# Reshaping a minibinder for a Clostridium DUF6673 protein

How do you cover a patch of greasy helices when its rim is lined with charges? That was the problem posed by this site on a DUF6673 domain-containing protein from Clostridium. Leucine, methionine and phenylalanine side chains offered a surface to bury, while nearby lysines and glutamates needed either water or a polar partner.

Target sequence: MIKINGVEFEFDPFDADEVEKGEKELEKVARKLENPPKNLKSKSESIRYTVKCVGDFLNAVLGEDAAEKVFKGKANFRIAMKAFIEMKEEMVKQDIELEKYMENKLGKYSPNRLERRKNNFNKNKRR

Starting binder: MSRRRRFRRRMRRRARRLRREIRRARRRIAAGGDDDDDDEDEAELVILEARLALVEIRMAVLV

The predicted pose of the binder on its target:
């Protein structure tokens, strides 16, 4: 379960197919934003286009009603950018959780990145 | 070395370019130019900010 603008959706960031779909849909959004309609002559028009692009992404990845639930009928740029940020955070969640799992279950497996950072910090303080 | 590492490097360069374009657009808007120019600059800024956010997301999700 993930939460986008206060709305819960089913999304498994550890499932290869769901992550692959997310990556492909992000690529589609990238192409749309790189080649916007030439008639976007105002802030409002650009916001509506951006909201449309983000909404299409959400519907493709989270379900056909996702954009309606997230935007609640408002073509709002802040909601669109927040949705991107929250989706990013969920899509990288697996790396963070795997790193914590490895530290807890396989402590001898790899050096603790936090401990290396702490040692470098102490060294710099003694200058 | 993988194509994901080369892809991430390309996206970082793209992000730097987008940040420069965003700064230029913001400076033009802050300078208070022609109203028509301001409208087009604000329309461009919206798209540029969305593109930058997307570049950062794509870098984060490619493992």
């Amino acid at each position: 379960m993930i939460k986008i603008n206060g709305v819960e959706f089913e999304f498994d960031p550890f499932d290869a197919d769901e992550v692959e779909k997310g990556e492909k849909e992000l690529e589609k959004v990238a192409r749309k934003l790189e080649n916007p309609p030439k008639n976007l002559k105002s802030k409002s028009e650009s916001i509506r286009y951006t909201v449309k692009c983000v909404g299409d992404f959400l519907n493709a990845v989270l379900g056909e009603d996702a954009a309606e639930k997230v935007f609640k009928g408002k073509a709002n740029f802040r909601i669109a950018m927040k949705a991107f940020i929250e989706m990013k955070e969920e899509m990288v969640k697996q790396d963070i959780e795997l790193e914590k799992y490895m530290e807890n279950k396989l402590g001898k497996y790899s050096p603790n990145r936090l401990e290396r950072r702490k040692n470098n910090f102490n060294k710099n303080k003694r200058r | 070395m993988s194509r994901r590492r080369r892809f991430r490097r390309r996206m970082r360069r793209r992000a730097r370019r987008l940040r420069r374009e965003i700064r230029r657009a913001r400076r033009r808007i802050a300078a208070g130019g022609d109203d028509d120019d301001d409208d087009e600059d604000e329309a461009e800024l919206v798209i540029l900010e969305a593109r930058l956010a997307l570049v950062e997301i794509r870098m984060a999700v490619l493992v």

The 63-residue binder had an arginine-rich first helix and a second helix that made most of the contacts. That second helix ran from the target's S42 and S46, across L33 and F84, to L26 and M91. Each candidate added substitutions to the parent sequence, meaning the best binder so far. All structures and effects described here came from computer models, and none was checked in the laboratory.

## D39E, E40K, A43W and R51K

Together, D39E, E40K, A43W and R51K were predicted to be very harmful. The model could no longer place the binder reliably. Binder A43 had rested against target S42, with a backbone hydrogen bond to target S46. Tryptophan may have been too bulky for so close an approach, although the other substitutions could also have contributed.

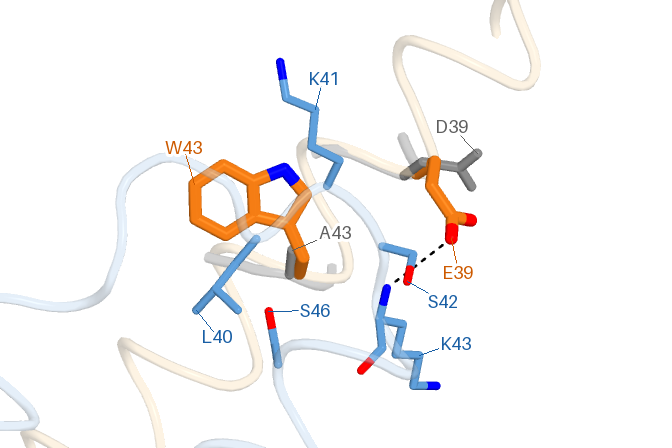
A43W and D39E near target L40, K41, S42, K43 and S46, with old side chains gray, new ones orange and target residues blue. These views use one predicted model apiece and draw its polar contacts as dashes; some don't hold up in repeat predictions, and the text doesn't count them.

## R14K and L62M

The pair R14K and L62M was predicted to be helpful, and both entered the parent sequence. On the first helix, lysine kept arginine's salt bridge to target E34. Methionine lay against target E23, as leucine had. Binder V46 also reached target K43, and binder V61 reached target K88, perhaps reflecting a closer fit that could not be assigned to either substitution.

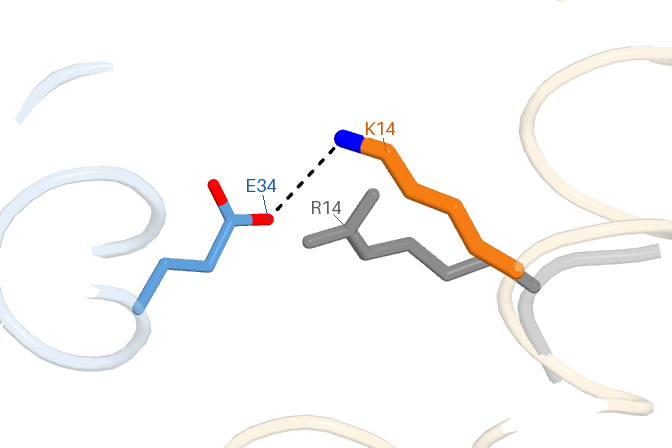
R14K beside target E34.

## A43Q and E49V

Combining A43Q with E49V was predicted to be strongly harmful. The binder adopted a different pose: position 43 left target S42 and S46 for K88 and V92. Position 49, formerly just grazing target F77, now met A30, L33, E34 and F84. A larger residue at 43 or a new greasy spot at 49 could have encouraged the move.

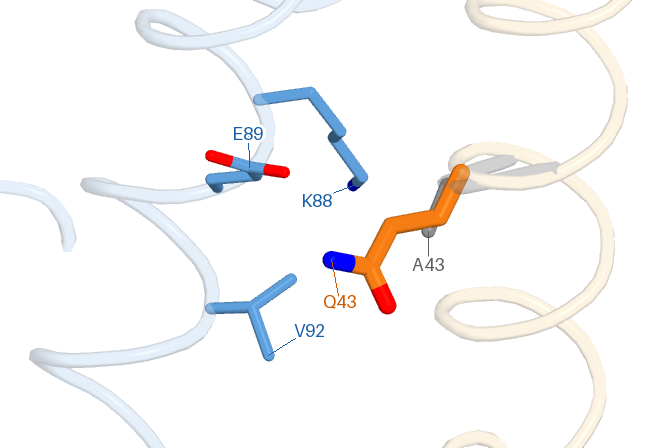
A43Q near target K88, E89 and V92, with the old binder laid onto the new pose.

## I57Y and M62Y

I57Y and M62Y were predicted to be harmless but brought no advance, so the parent sequence stayed. Binder Y57 kept isoleucine's contacts with target L26, F84 and K88 and added F57, M87 and M91. Binder Y62 spread beyond target E23 to G22, L26 and M91. There was evidently room for rings, but the wider contact did not translate into a better design.

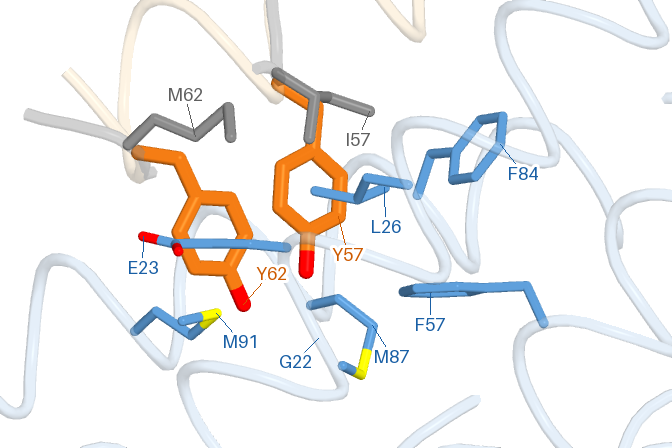
I57Y and M62Y among target G22, E23, L26, F57, F84, M87 and M91.

## K14R, V46L, R58L and M62L

The model predicted K14R, V46L, R58L and M62L to be severely harmful as a group. No dependable pose emerged. Since positions 14 and 62 merely reverted to their starting residues, suspicion fell on the others. Binder V46 had nestled among target K43, S46, I47 and F77, where leucine might not fit, and binder R58 had lain along target E27 and A30.

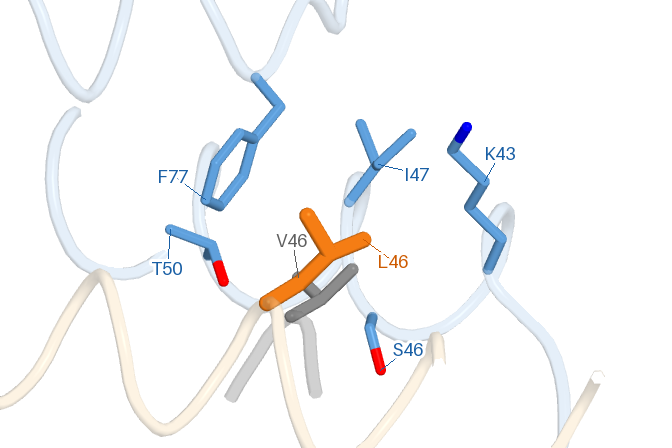
V46L with target K43, S46, I47, T50 and F77.

## E49Q and I57V

E49Q with I57V was predicted to be helpful, and both were carried forward. The smaller binder V57 held on to target L26 and F84 while trading K88 for M87. Binder Q49 shed a negative charge and only brushed target F77 and M81.

Nearby, binder A50, A53 and E56 gained contact with target M81, F84 and K88 respectively, although binder V46 and V61 lost some contacts. The middle of the helix may have settled more snugly onto the hydrophobic patch.

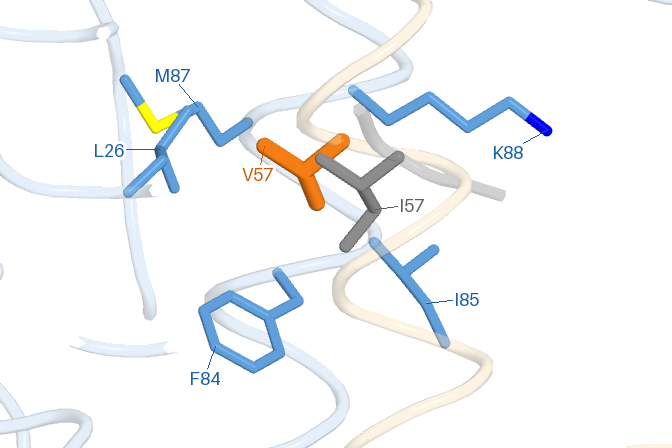
I57V among target L26, F84, I85, M87 and K88.

## A43R and V61T

For A43R and V61T, the predicted effect was very harmful. Arginine found a hydrogen bond to the backbone of target L40 and touched K41 and S42, but alanine's backbone bond to target S46 was gone. So was the salt bridge from binder E40 to target K41. Threonine still touched target L26, though its hydroxyl probably suited that oily neighbor poorly.

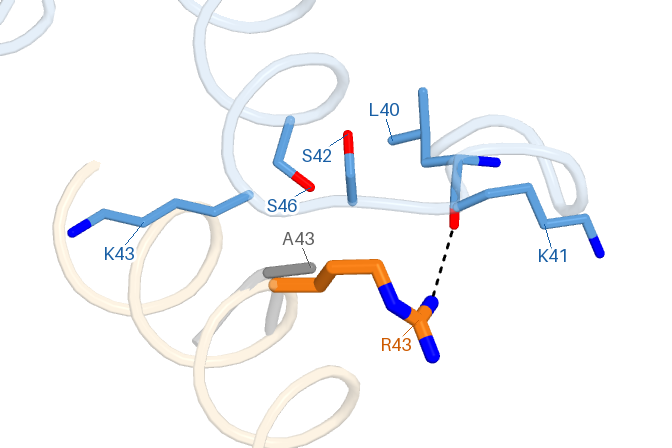
A43R beside target L40, K41, S42, K43 and S46.

## A53H and V63I

A53H and V63I were jointly predicted to be harmful. Binder A53 had touched target F84, and histidine extended to M81 and I85 as well. Placing a polar ring against these nonpolar side chains may have cost more than it returned. At the binder's tip, isoleucine only skimmed target D95, where valine had made no lasting contact.

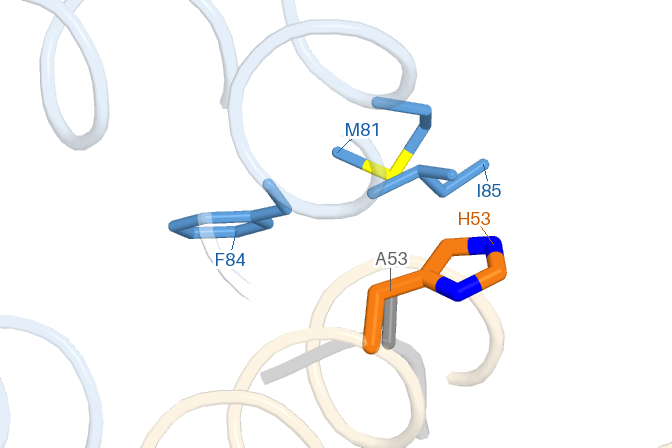
A53H against target M81, F84 and I85.

## V46W and R58I

Introducing V46W and R58I was predicted to be highly harmful. The binder's placement became uncertain. Binder V46 had fitted against target S46, I47 and F77, and binder R58 against L26 and A30. As with the earlier leucines, enlarging position 46 coincided with making 58 hydrophobic, so crowding at 46 was plausible but unproven.

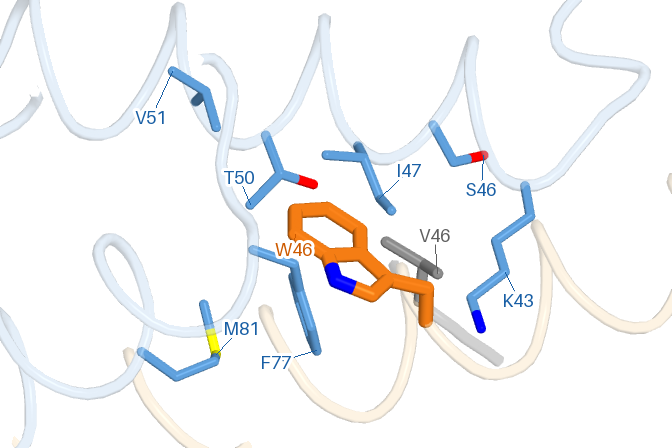
V46W laid onto the earlier design's pose, near target K43, S46, I47, T50, V51, F77 and M81.

## E40L, R51K, L54F and E56R

The set E40L, R51K, L54F and E56R was predicted to be very harmful. Without a trustworthy pose, only the old contacts offered clues. Binder E40 and E56 had formed salt bridges with target K41 and K88, which neither replacement could make. Phenylalanine may have crowded binder L54's space beside target V29, A30 and F84, while lysine shortened the side chain lying on target L33 and E34.

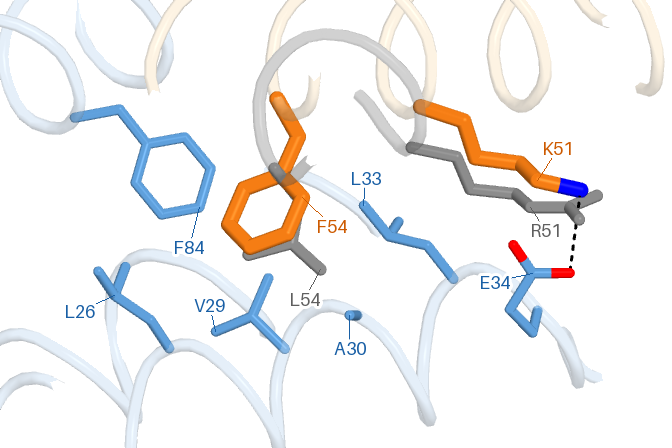
L54F and R51K near target L26, V29, A30, L33, E34 and F84.

## I47N and R58Y

A strongly harmful effect was predicted for I47N with R58Y. Binder I47 had covered target L33, L40 and S46, whereas asparagine offered only a hydrogen bond to the L33 backbone. Tyrosine kept contact with target L26 and hydrogen-bonded to E27. The new bonds apparently could not offset the lost hydrophobic cover and the loss of binder E40's salt bridge to target K41.

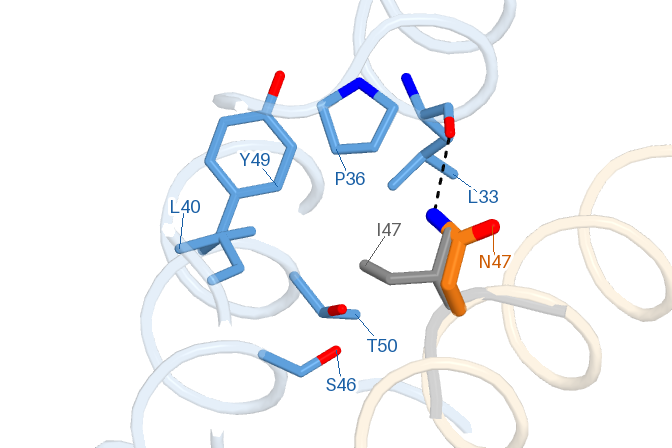
I47N with target L33, P36, L40, S46, Y49 and T50.

## E42Q, L54V, V61I and M62R

Taken together, E42Q, L54V, V61I and M62R were predicted to be helpful, and all joined the parent sequence. Binder V54 gave up target V29 but kept A30 and F84. Binder I61 reached past target L26 to G22 and M91, and binder R62 turned a simple contact with target E23 into a salt bridge. Position 42 remained marginal beside target K43. Less bulk in the middle and more near the end may have matched the surface better.

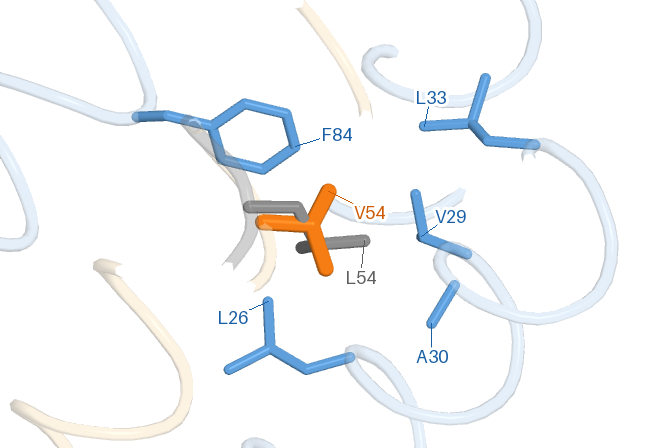
L54V among target L26, V29, A30, L33 and F84.

## E56D and M59L

E56D and M59L were predicted to be harmless, with no gain to justify keeping them. The shorter aspartate lost glutamate's salt bridge and hardly reached target K88, which suggested that this bridge was dispensable. Neither methionine nor leucine at binder position 59 engaged the target consistently.

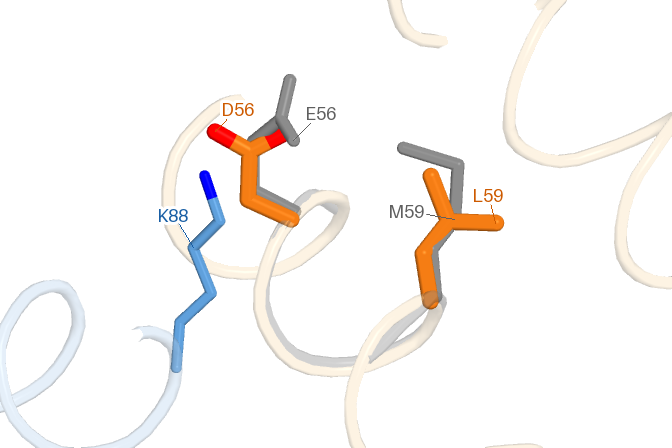
E56D and M59L, shown with target K88.

## A50M and A53V

The predictions rated A50M with A53V as harmless, and the parent sequence was unchanged. Binder A50 had touched target L33 and M81, and methionine also reached T50, V54, F77, A80 and F84. Binder V53 added target M81 to alanine's contact with F84. This region accepted extra nonpolar bulk, but the contacts did not explain why filling it brought no benefit.

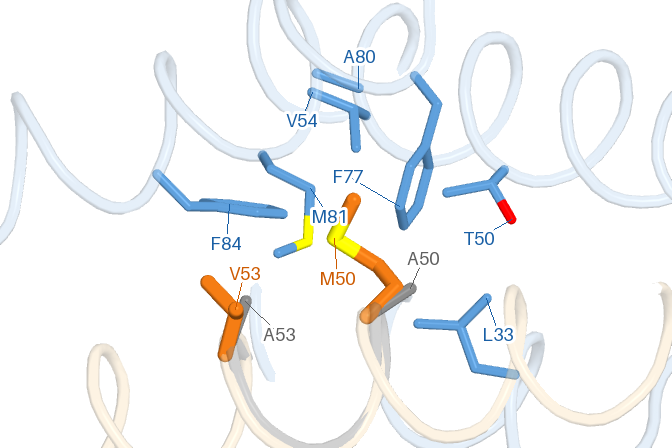
A50M and A53V among target L33, T50, V54, F77, A80, M81 and F84.

## V46S, V54L, I61Y and V63E

In combination, V46S, V54L, I61Y and V63E were predicted to be harmful. Serine hydrogen-bonded to target S46 and still touched F77, but lost valine's contact with target I47. Binder L54 added target L26 and V29, and binder Y61 added V19 and E23. Binder E63 came faintly into contact with target D95, a like charge. Lost hydrophobic packing, excess bulk or repulsion could each have contributed.

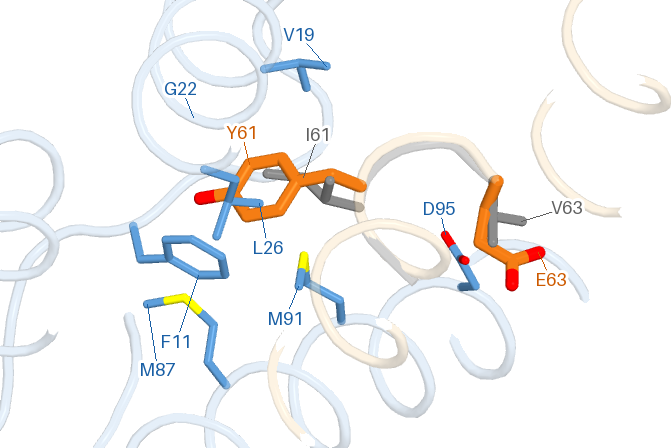
I61Y and V63E near target F11, V19, G22, L26, M87, M91 and D95.

## R26Q and R62M

Making R26Q and R62M was predicted to be harmless, and neither was retained. Binder position 26, on the first helix, had no stable target contact either way. Methionine at 62 gave up the salt bridge and only grazed target E23. That bridge therefore seemed unlikely to explain the earlier gain by itself.

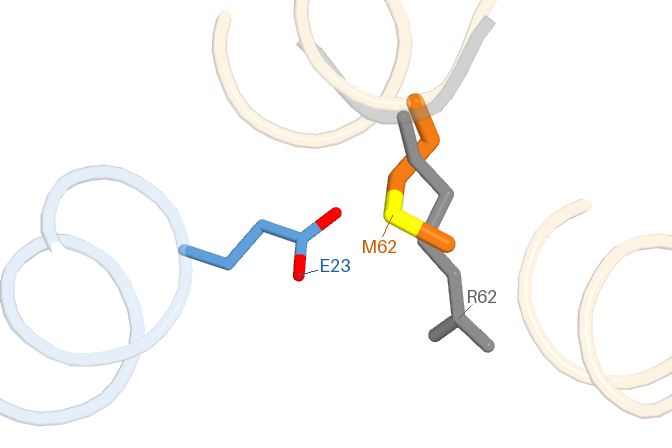
R62M beside target E23.

## D39K, A43V, A53D and V57M

D39K, A43V, A53D and V57M were collectively predicted to be very harmful. Valine at 43 touched target S42 and S46 but lacked alanine's backbone hydrogen bond. Binder D53 pressed a charge against target M81 and F84, probably a costly place to shed water. Binder M57 extended to target K88 and M91, while position 39 stayed peripheral near target K41.

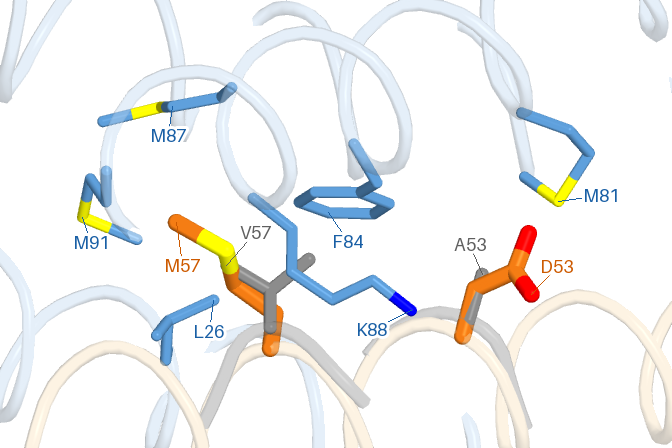
V57M and A53D among target L26, M81, F84, M87, K88 and M91.

## Q49R and A53G

The outcome predicted for Q49R with A53G was severely harmful. Arginine touched target F77 as glutamine had, but glycine nearly lost alanine's contact with target F84. Binder I47 shifted toward target P36 and L40, both it and binder A50 left target L33, and binder K14 lost its bridge to target E34. Glycine may have both removed a support and loosened the helix.

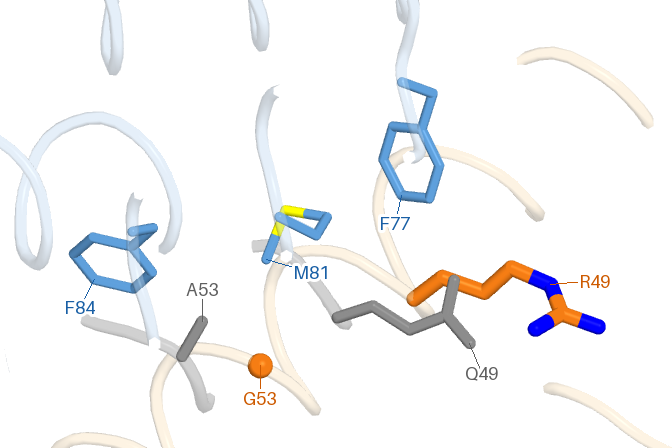
Q49R and A53G with target F77, M81 and F84.

## What the predictions favor at this site

The best design came from the candidate that introduced E42Q, L54V, V61I and M62R, and it also carried R14K, E49Q and I57V. It was predicted to be far better than the start, with a confidently modelled interface.

Final binder: MSRRRRFRRRMRRKARRLRREIRRARRRIAAGGDDDDDDEDQAELVILQARLAVVEVRMAIRV

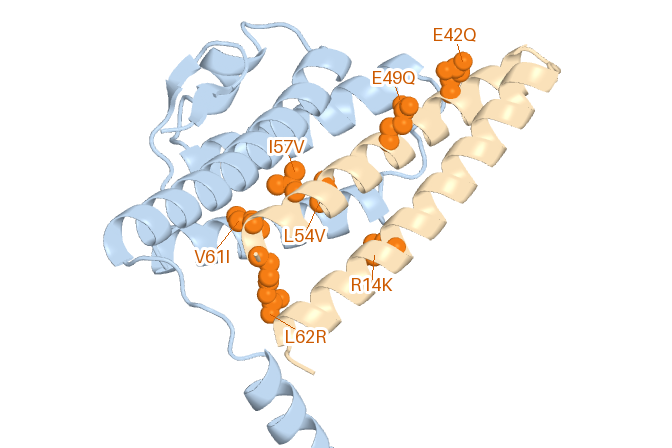
The final complex, with the target pale blue, the binder pale orange and side chains that differ from the start as orange spheres.

Because substitutions came in groups, the preferences at individual positions are inferences. The predictions favor a compact hydrophobic stripe along the binder's second helix. V46 meets target I47 and F77, I47 and A50 cover target L33, and A53, V54 and V57 gather around target F84. Binder I61 finishes the stripe at target L26 and M91. Larger residues were tolerated at 50, 57 and 62, and valine at 53, without any advantage.

Alanine is favored at binder position 43, where it allowed a backbone hydrogen bond to target S46. Around the rim, the predictions favor a positive residue at 14 for target E34, neutral glutamine at 49, and the long arginines at 51 and 58. The salt bridges from binder positions 56 and 62 appear optional.

The changes to avoid, on this evidence, are anything larger than alanine at 43, departures from valine at 46, polar residues at 47, 53 or 61, glycine at 53, and an aromatic ring at 54. The models favor small, well-fitted nonpolar side chains in the center, with charges kept at the edge.